Biochemist: What is the target?

Structural biologist: A bacterial DUF2442 domain-containing protein, possibly just one domain of it. The binder is a nanobody.

Biochemist: The target sequence is MYPRIKNVVPTDDYKLILTFTNDEVKVFDVTPYLNKGFFKQLKDESYFKSVKAFMDSIQWKNGQDFCPDVLYLDSKNKESTTNSFG
The starting nanobody is QVQLVESGGGLVQAGGSLRLACIASGRTSSIGAMAWFRQAPGKEREFVAAISRSGRATYYGESVKGRFTISRDNAKNTVYLQMNRLKPEDTAVYFCAAQRGSGIDEEDPKDYAFWGQGTQVTVSS
Where do they meet?

Structural biologist: On target loops and neighbouring helices. Numbering each chain sequentially, the nanobody's CDR2 lies over target F38, Q59 and G63 to C67, and CDR3 reaches target Y33 and K36 to F38. All structures and outcomes here come from computation, with no affinity measured.

Biochemist: I'm worried that S102D with A113G might wreck binding. Should I be?

Structural biologist: Yes, binding is predicted to worsen. In CDR3, S102 only grazes target F66, C67 and V70, and A113 makes no lasting contact. The mutant has no reliable pose. A charge beside that hydrophobic patch may be costly, or glycine may loosen the loop.

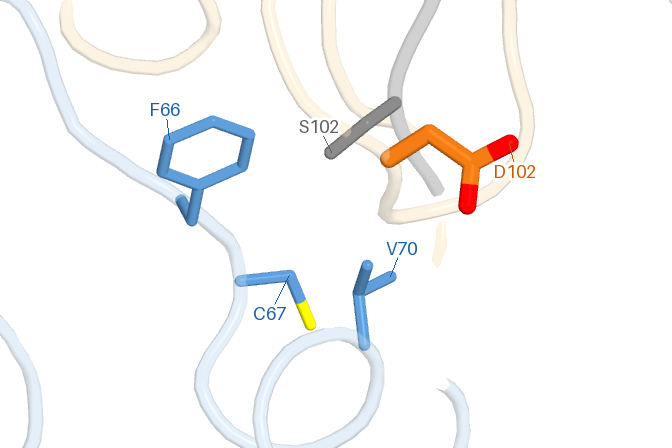
S102D near target F66, C67 and V70, with the old side chain gray, the new one orange and target residues blue. Dashes in these pictures mark polar contacts in a single prediction; the text goes by what most predictions agree on, which may be fewer bonds.

Biochemist: True or false: relative to the starting design, S52T with I104V should favor binding.

Structural biologist: False; the pair is expected to disfavor it. S52 in CDR2 rests against target F38, and I104 in CDR3 against target Y33. The mutant cannot be placed with confidence. Threonine's added methyl might crowd one ring, while the smaller valine might fall short of the other.

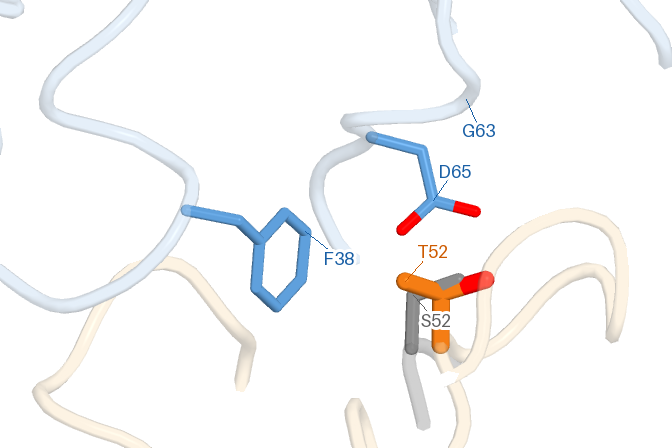
S52T with target F38, G63 and D65.

Biochemist: Is binding lost with A33V and I51L?

Structural biologist: It declines in the prediction. The binder's A33, in CDR1, sits against target F38, which I51 in CDR2 only brushes. No dependable pose emerges. Valine may take up room the ring needs, though leucine could also disturb the base of CDR2.

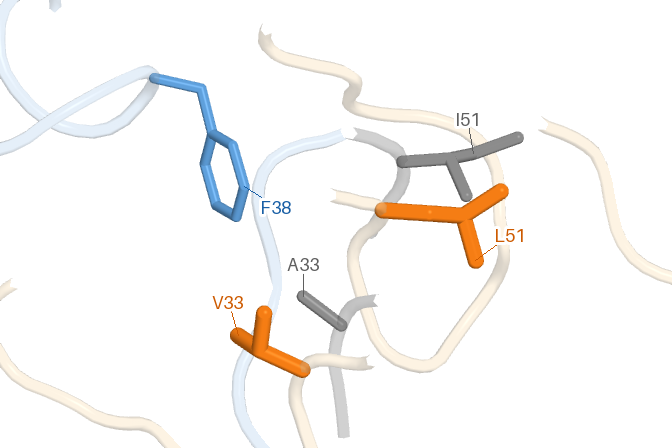
A33V and I51L beside target F38.

Biochemist: Is it correct to say that S54R with G101P outperforms the starting design?

Structural biologist: Correct, by a large predicted margin, so this becomes the current lead. S54 in CDR2 hydrogen-bonds to target Q59 and, through its own backbone, to target D65. Arginine instead lies against D65, forms a salt bridge with it and hydrogen-bonds to the target M55 backbone. In CDR3, G101 merely skims target C67 and V70, whereas proline nestles against C67. The binder's E106 also reaches target F39, and E107 meets target G37 and hydrogen-bonds to its backbone. Charge pairing and a stiffer CDR3 could both contribute.

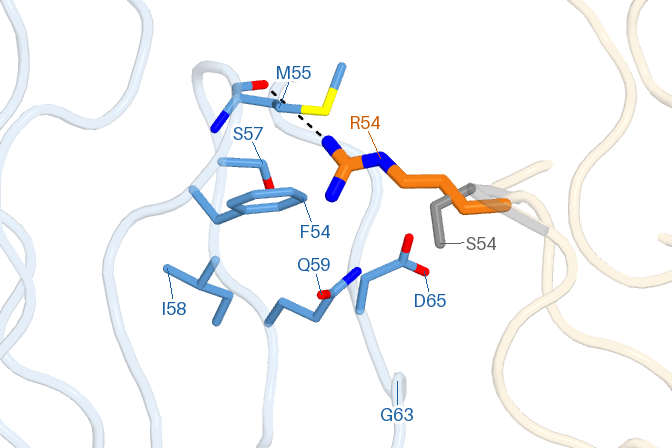
S54R with target M55, Q59 and D65.

Biochemist: Should I worry that S52T with A57S might wreck the current lead's binding?

Structural biologist: Yes, it is predicted to worsen sharply. Both binder positions touch target F38, and A57 also fits against target G63 and Q64. The mutant's placement is uncertain. Threonine adds bulk and serine a hydroxyl in what may be a tight space. S52T also appears in an earlier weaker design, but likewise with a partner mutation.

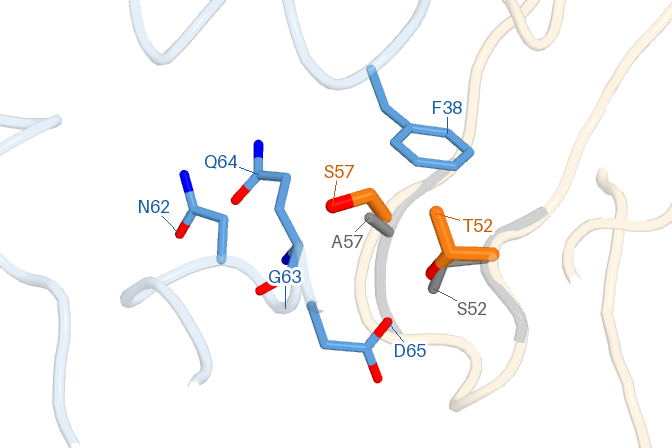
A57S and S52T, overlaid on the earlier pose, near target F38, G63 and Q64.

Biochemist: True or false: S102F with I104Y should favor binding over the current lead.

Structural biologist: False; the prediction strongly disfavors it. S102 lightly touches target Y33 and V70, and I104 leans on that same tyrosine. Aromatic rings can suit such a surface, but no trustworthy pose results. Two large rings so close together in CDR3 may not fit.

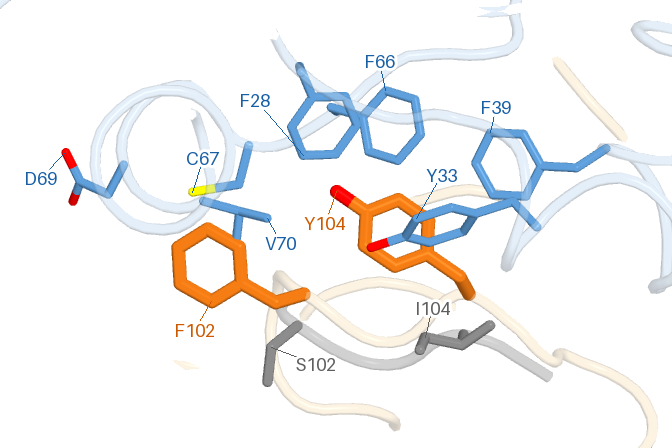
I104Y and S102F, overlaid on the earlier pose, near target Y33, F39 and V70.

Biochemist: Is binding lost with R53W and R54S?

Structural biologist: Yes, modelled binding falls steeply. Both CDR2 arginines form salt bridges with target D65, and R53 also contacts target C67 and hydrogen-bonds to the target F66 backbone. The mutant has no convincing pose. Neither replacement is charged, so the acid presumably loses both partners. Serine at 54 allows a pose in the starting design, which casts suspicion on tryptophan without isolating it.

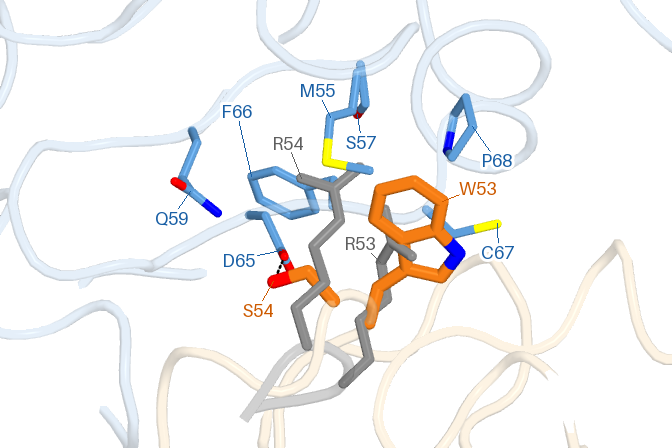
R53W and R54S around target M55, D65, F66 and C67.

Biochemist: Is it correct to say that R53K with G103T outperforms the current lead?

Structural biologist: Incorrect; it is predicted to underperform badly, and its pose is unresolved. Lysine keeps the charge but lacks the flat guanidinium group that may let R53 engage target D65 and the F66 backbone together. G103 only skims target Y33, yet threonine could restrict a CDR3 turn that needs glycine.

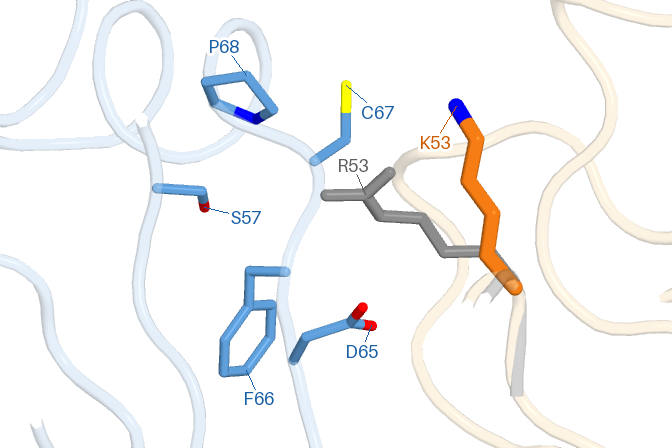
R53K, overlaid on the earlier pose, near target D65, F66 and C67.

Biochemist: I'm worried about R56Y with Y59G. Should I be?

Structural biologist: Yes, expect much weaker binding. In CDR2, tyrosine at 56 keeps R56's contacts with target Q59 and G63 and adds target F54, but gives up hydrogen bonds to Q59 and the target K61 backbone. The binder's Y59 covers target G37, F38 and K40 and hydrogen-bonds to K40, while glycine scarcely reaches F38. Other contacts shift both ways: I104 gains target K36, for instance, and A57 loses target Q64. Losing the ring and those hydrogen bonds plausibly outweighs the gains.

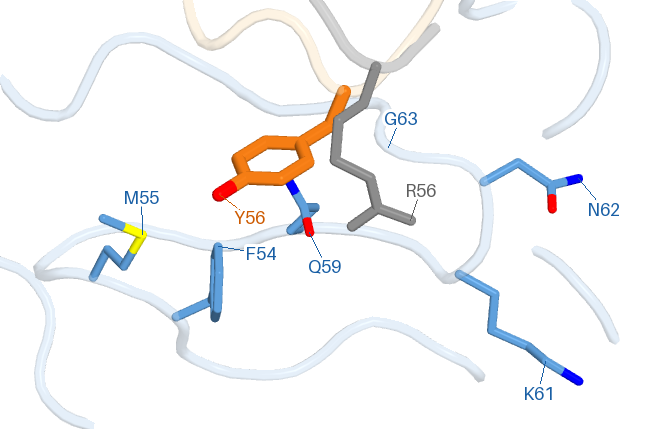
R56Y with target F54, Q59, K61 and G63.

Biochemist: True or false: R54L with T58F should favor binding.

Structural biologist: False; computed binding is far poorer. Leucine still touches target D65, but cannot make R54's salt bridge or its hydrogen bond to the target M55 backbone. Binder position 58 hardly meets target F38 with either side chain. R53 also packs less against D65, E106 leaves target F39, and E107 loses its bond to target G37. This suggests that bulk cannot replace charge at 54, though T58F may contribute.

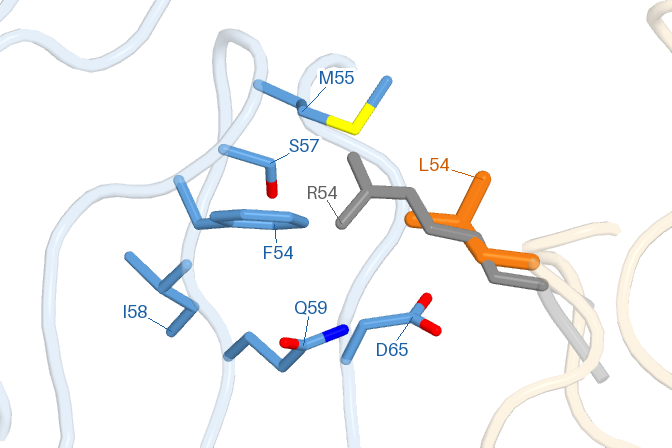
R54L with target M55, Q59 and D65.

Biochemist: Is binding lost with A57S and S102G?

Structural biologist: Yes, it drops heavily in the model, leaving no reliable pose. A57's methyl sits among target F38, G63 and Q64, where a hydroxyl might lack a partner. S102 has little contact to lose, but glycine could make CDR3 floppier. Both designs containing A57S fare poorly, which is suggestive rather than decisive.

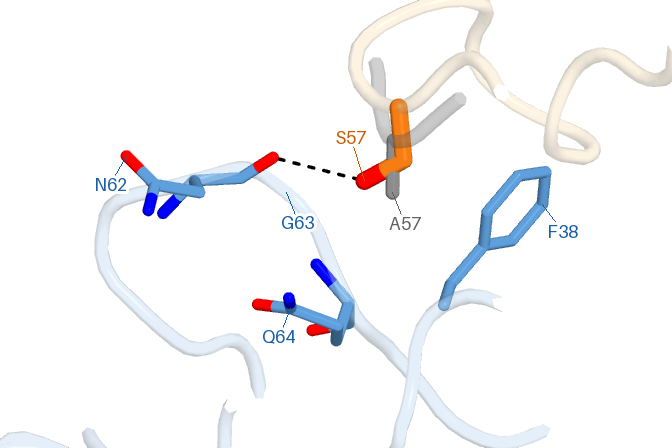
A57S beside target F38, G63 and Q64.

Biochemist: Is it correct to say that I51V with E106D outperforms the current lead?

Structural biologist: Correct; it is predicted to bind better and becomes the current lead. Valine, like isoleucine, only brushes target F38. In CDR3, E106 lies against target F38 and F39, while aspartate lies against G37 and F38 and hydrogen-bonds to the F38 backbone. The binder's A50 also regains contact with F38. The shorter acid may suit that loop, but glutamate makes the same contacts in the starting design, so they don't fully explain the gain.

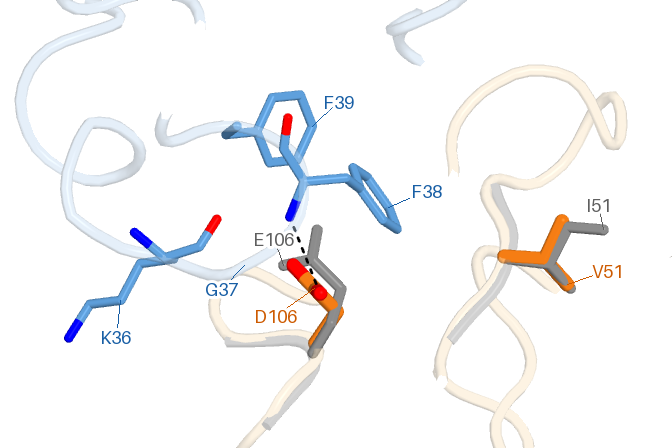
E106D and I51V near target G37, F38 and F39.

Biochemist: Might S52L with Y59F wreck binding?

Structural biologist: Yes, the predicted loss is large, and no clear pose remains. Leucine is much bulkier than S52 and, like threonine, may crowd target F38. Phenylalanine keeps the ring of the binder's Y59 but lacks the hydroxyl that presumably bonds to target K40. Either could be responsible.

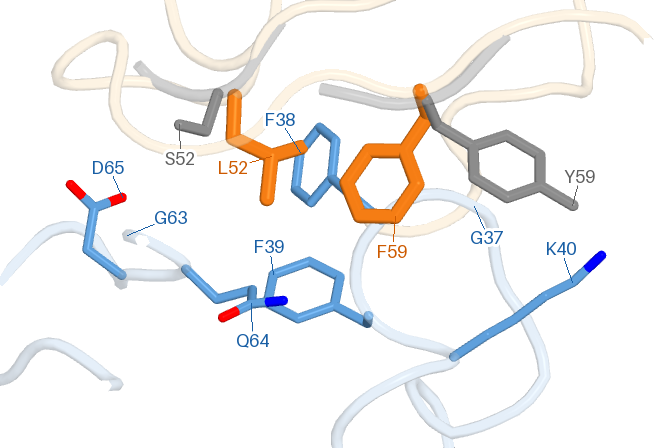
Y59F and S52L, overlaid on the earlier pose, near target G37, F38 and K40.

Biochemist: True or false: Y59K with P101E should favor binding.

Structural biologist: False; it is expected to disfavor binding greatly, and the pose is uncertain. Lysine removes the ring covering target G37 and F38 and could repel target K40. Glutamate replaces the rigid proline against target C67 with a flexible, charged side chain, probably a poor match there.

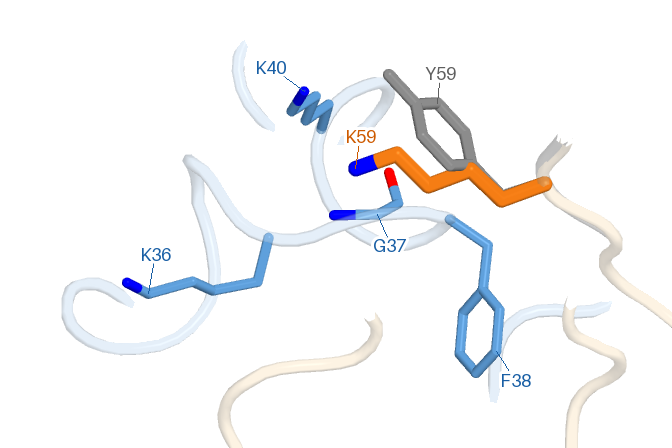
Y59K, overlaid on the earlier pose, near target G37, F38 and K40.

Biochemist: Is binding lost with V51I and A57R?

Structural biologist: Yes, predicted binding declines severely, with no settled pose. Isoleucine at 51, at the fringe of target F38, is tolerated in earlier leads. That makes arginine the likelier cause, since it may overfill the space A57 occupies between target F38, G63 and Q64.

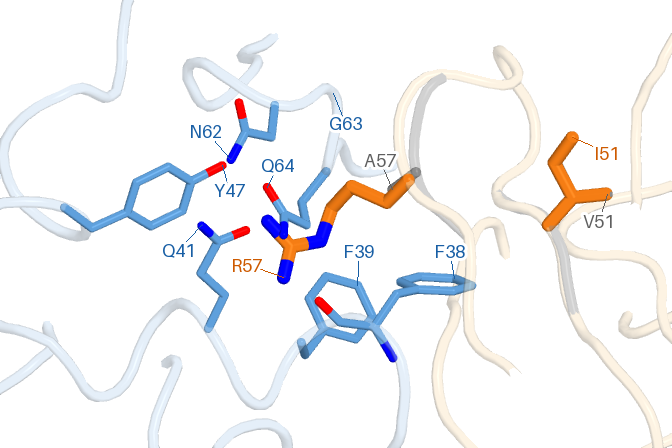
A57R and V51I, overlaid on the earlier pose, near target F38, G63 and Q64.

Biochemist: Is it correct to say that R56T with D106W outperforms the current lead?

Structural biologist: Incorrect; it falls far behind in the prediction and cannot be placed reliably. Threonine may be too short to lie along target Q59 and G63 as R56 does. Tryptophan puts a large ring where D106 fits against target G37 and F38, and probably sacrifices the hydrogen bond to the F38 backbone.

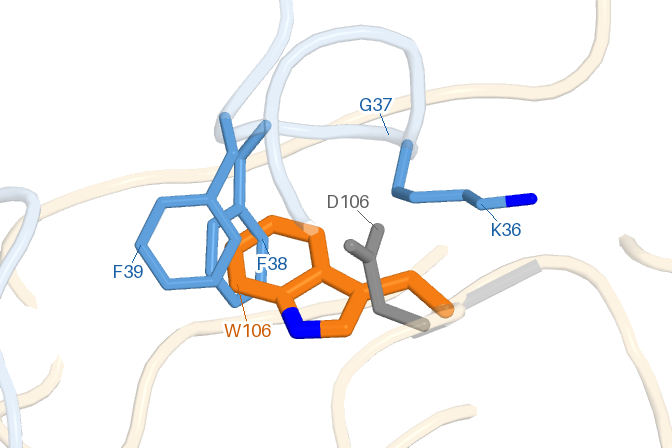
D106W, overlaid on the earlier pose, near target K36, G37 and F38.

Biochemist: Which design is best overall?

Structural biologist: The one carrying I51V, S54R, G101P and E106D. It has a confidently modelled interface and is predicted to bind far better than the start.
Its sequence is QVQLVESGGGLVQAGGSLRLACIASGRTSSIGAMAWFRQAPGKEREFVAAVSRRGRATYYGESVKGRFTISRDNAKNTVYLQMNRLKPEDTAVYFCAAQRPSGIDDEDPKDYAFWGQGTQVTVSS

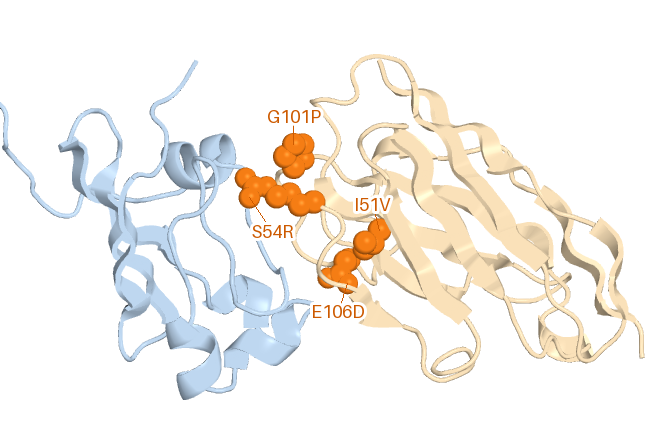
The final complex, with the target pale blue, the binder pale orange and side chains that differ from the start as orange spheres.

Biochemist: So what does this target want from a binder?

Structural biologist: The predictions favor small residues at binder positions 33, 50, 52 and 57 around target F38, with tyrosine at 59 covering it and bonding to target K40. They favor arginines at 53 and 54 to pair with target D65, and another at 56 along target Q59 and G63.

In CDR3, they favor proline at 101 against target C67 and isoleucine at 104 against target Y33. An acidic stretch complements the target's basic edge: D105 pairs with target K36, D106 bonds to the target F38 backbone, and E107 pairs with target K40.

They argue against extra bulk around target F38, large rings at binder positions 102, 104 and 106, and removing the CDR2 arginines or tyrosine. Because the mutations come in pairs, each preference at a single position remains an inference.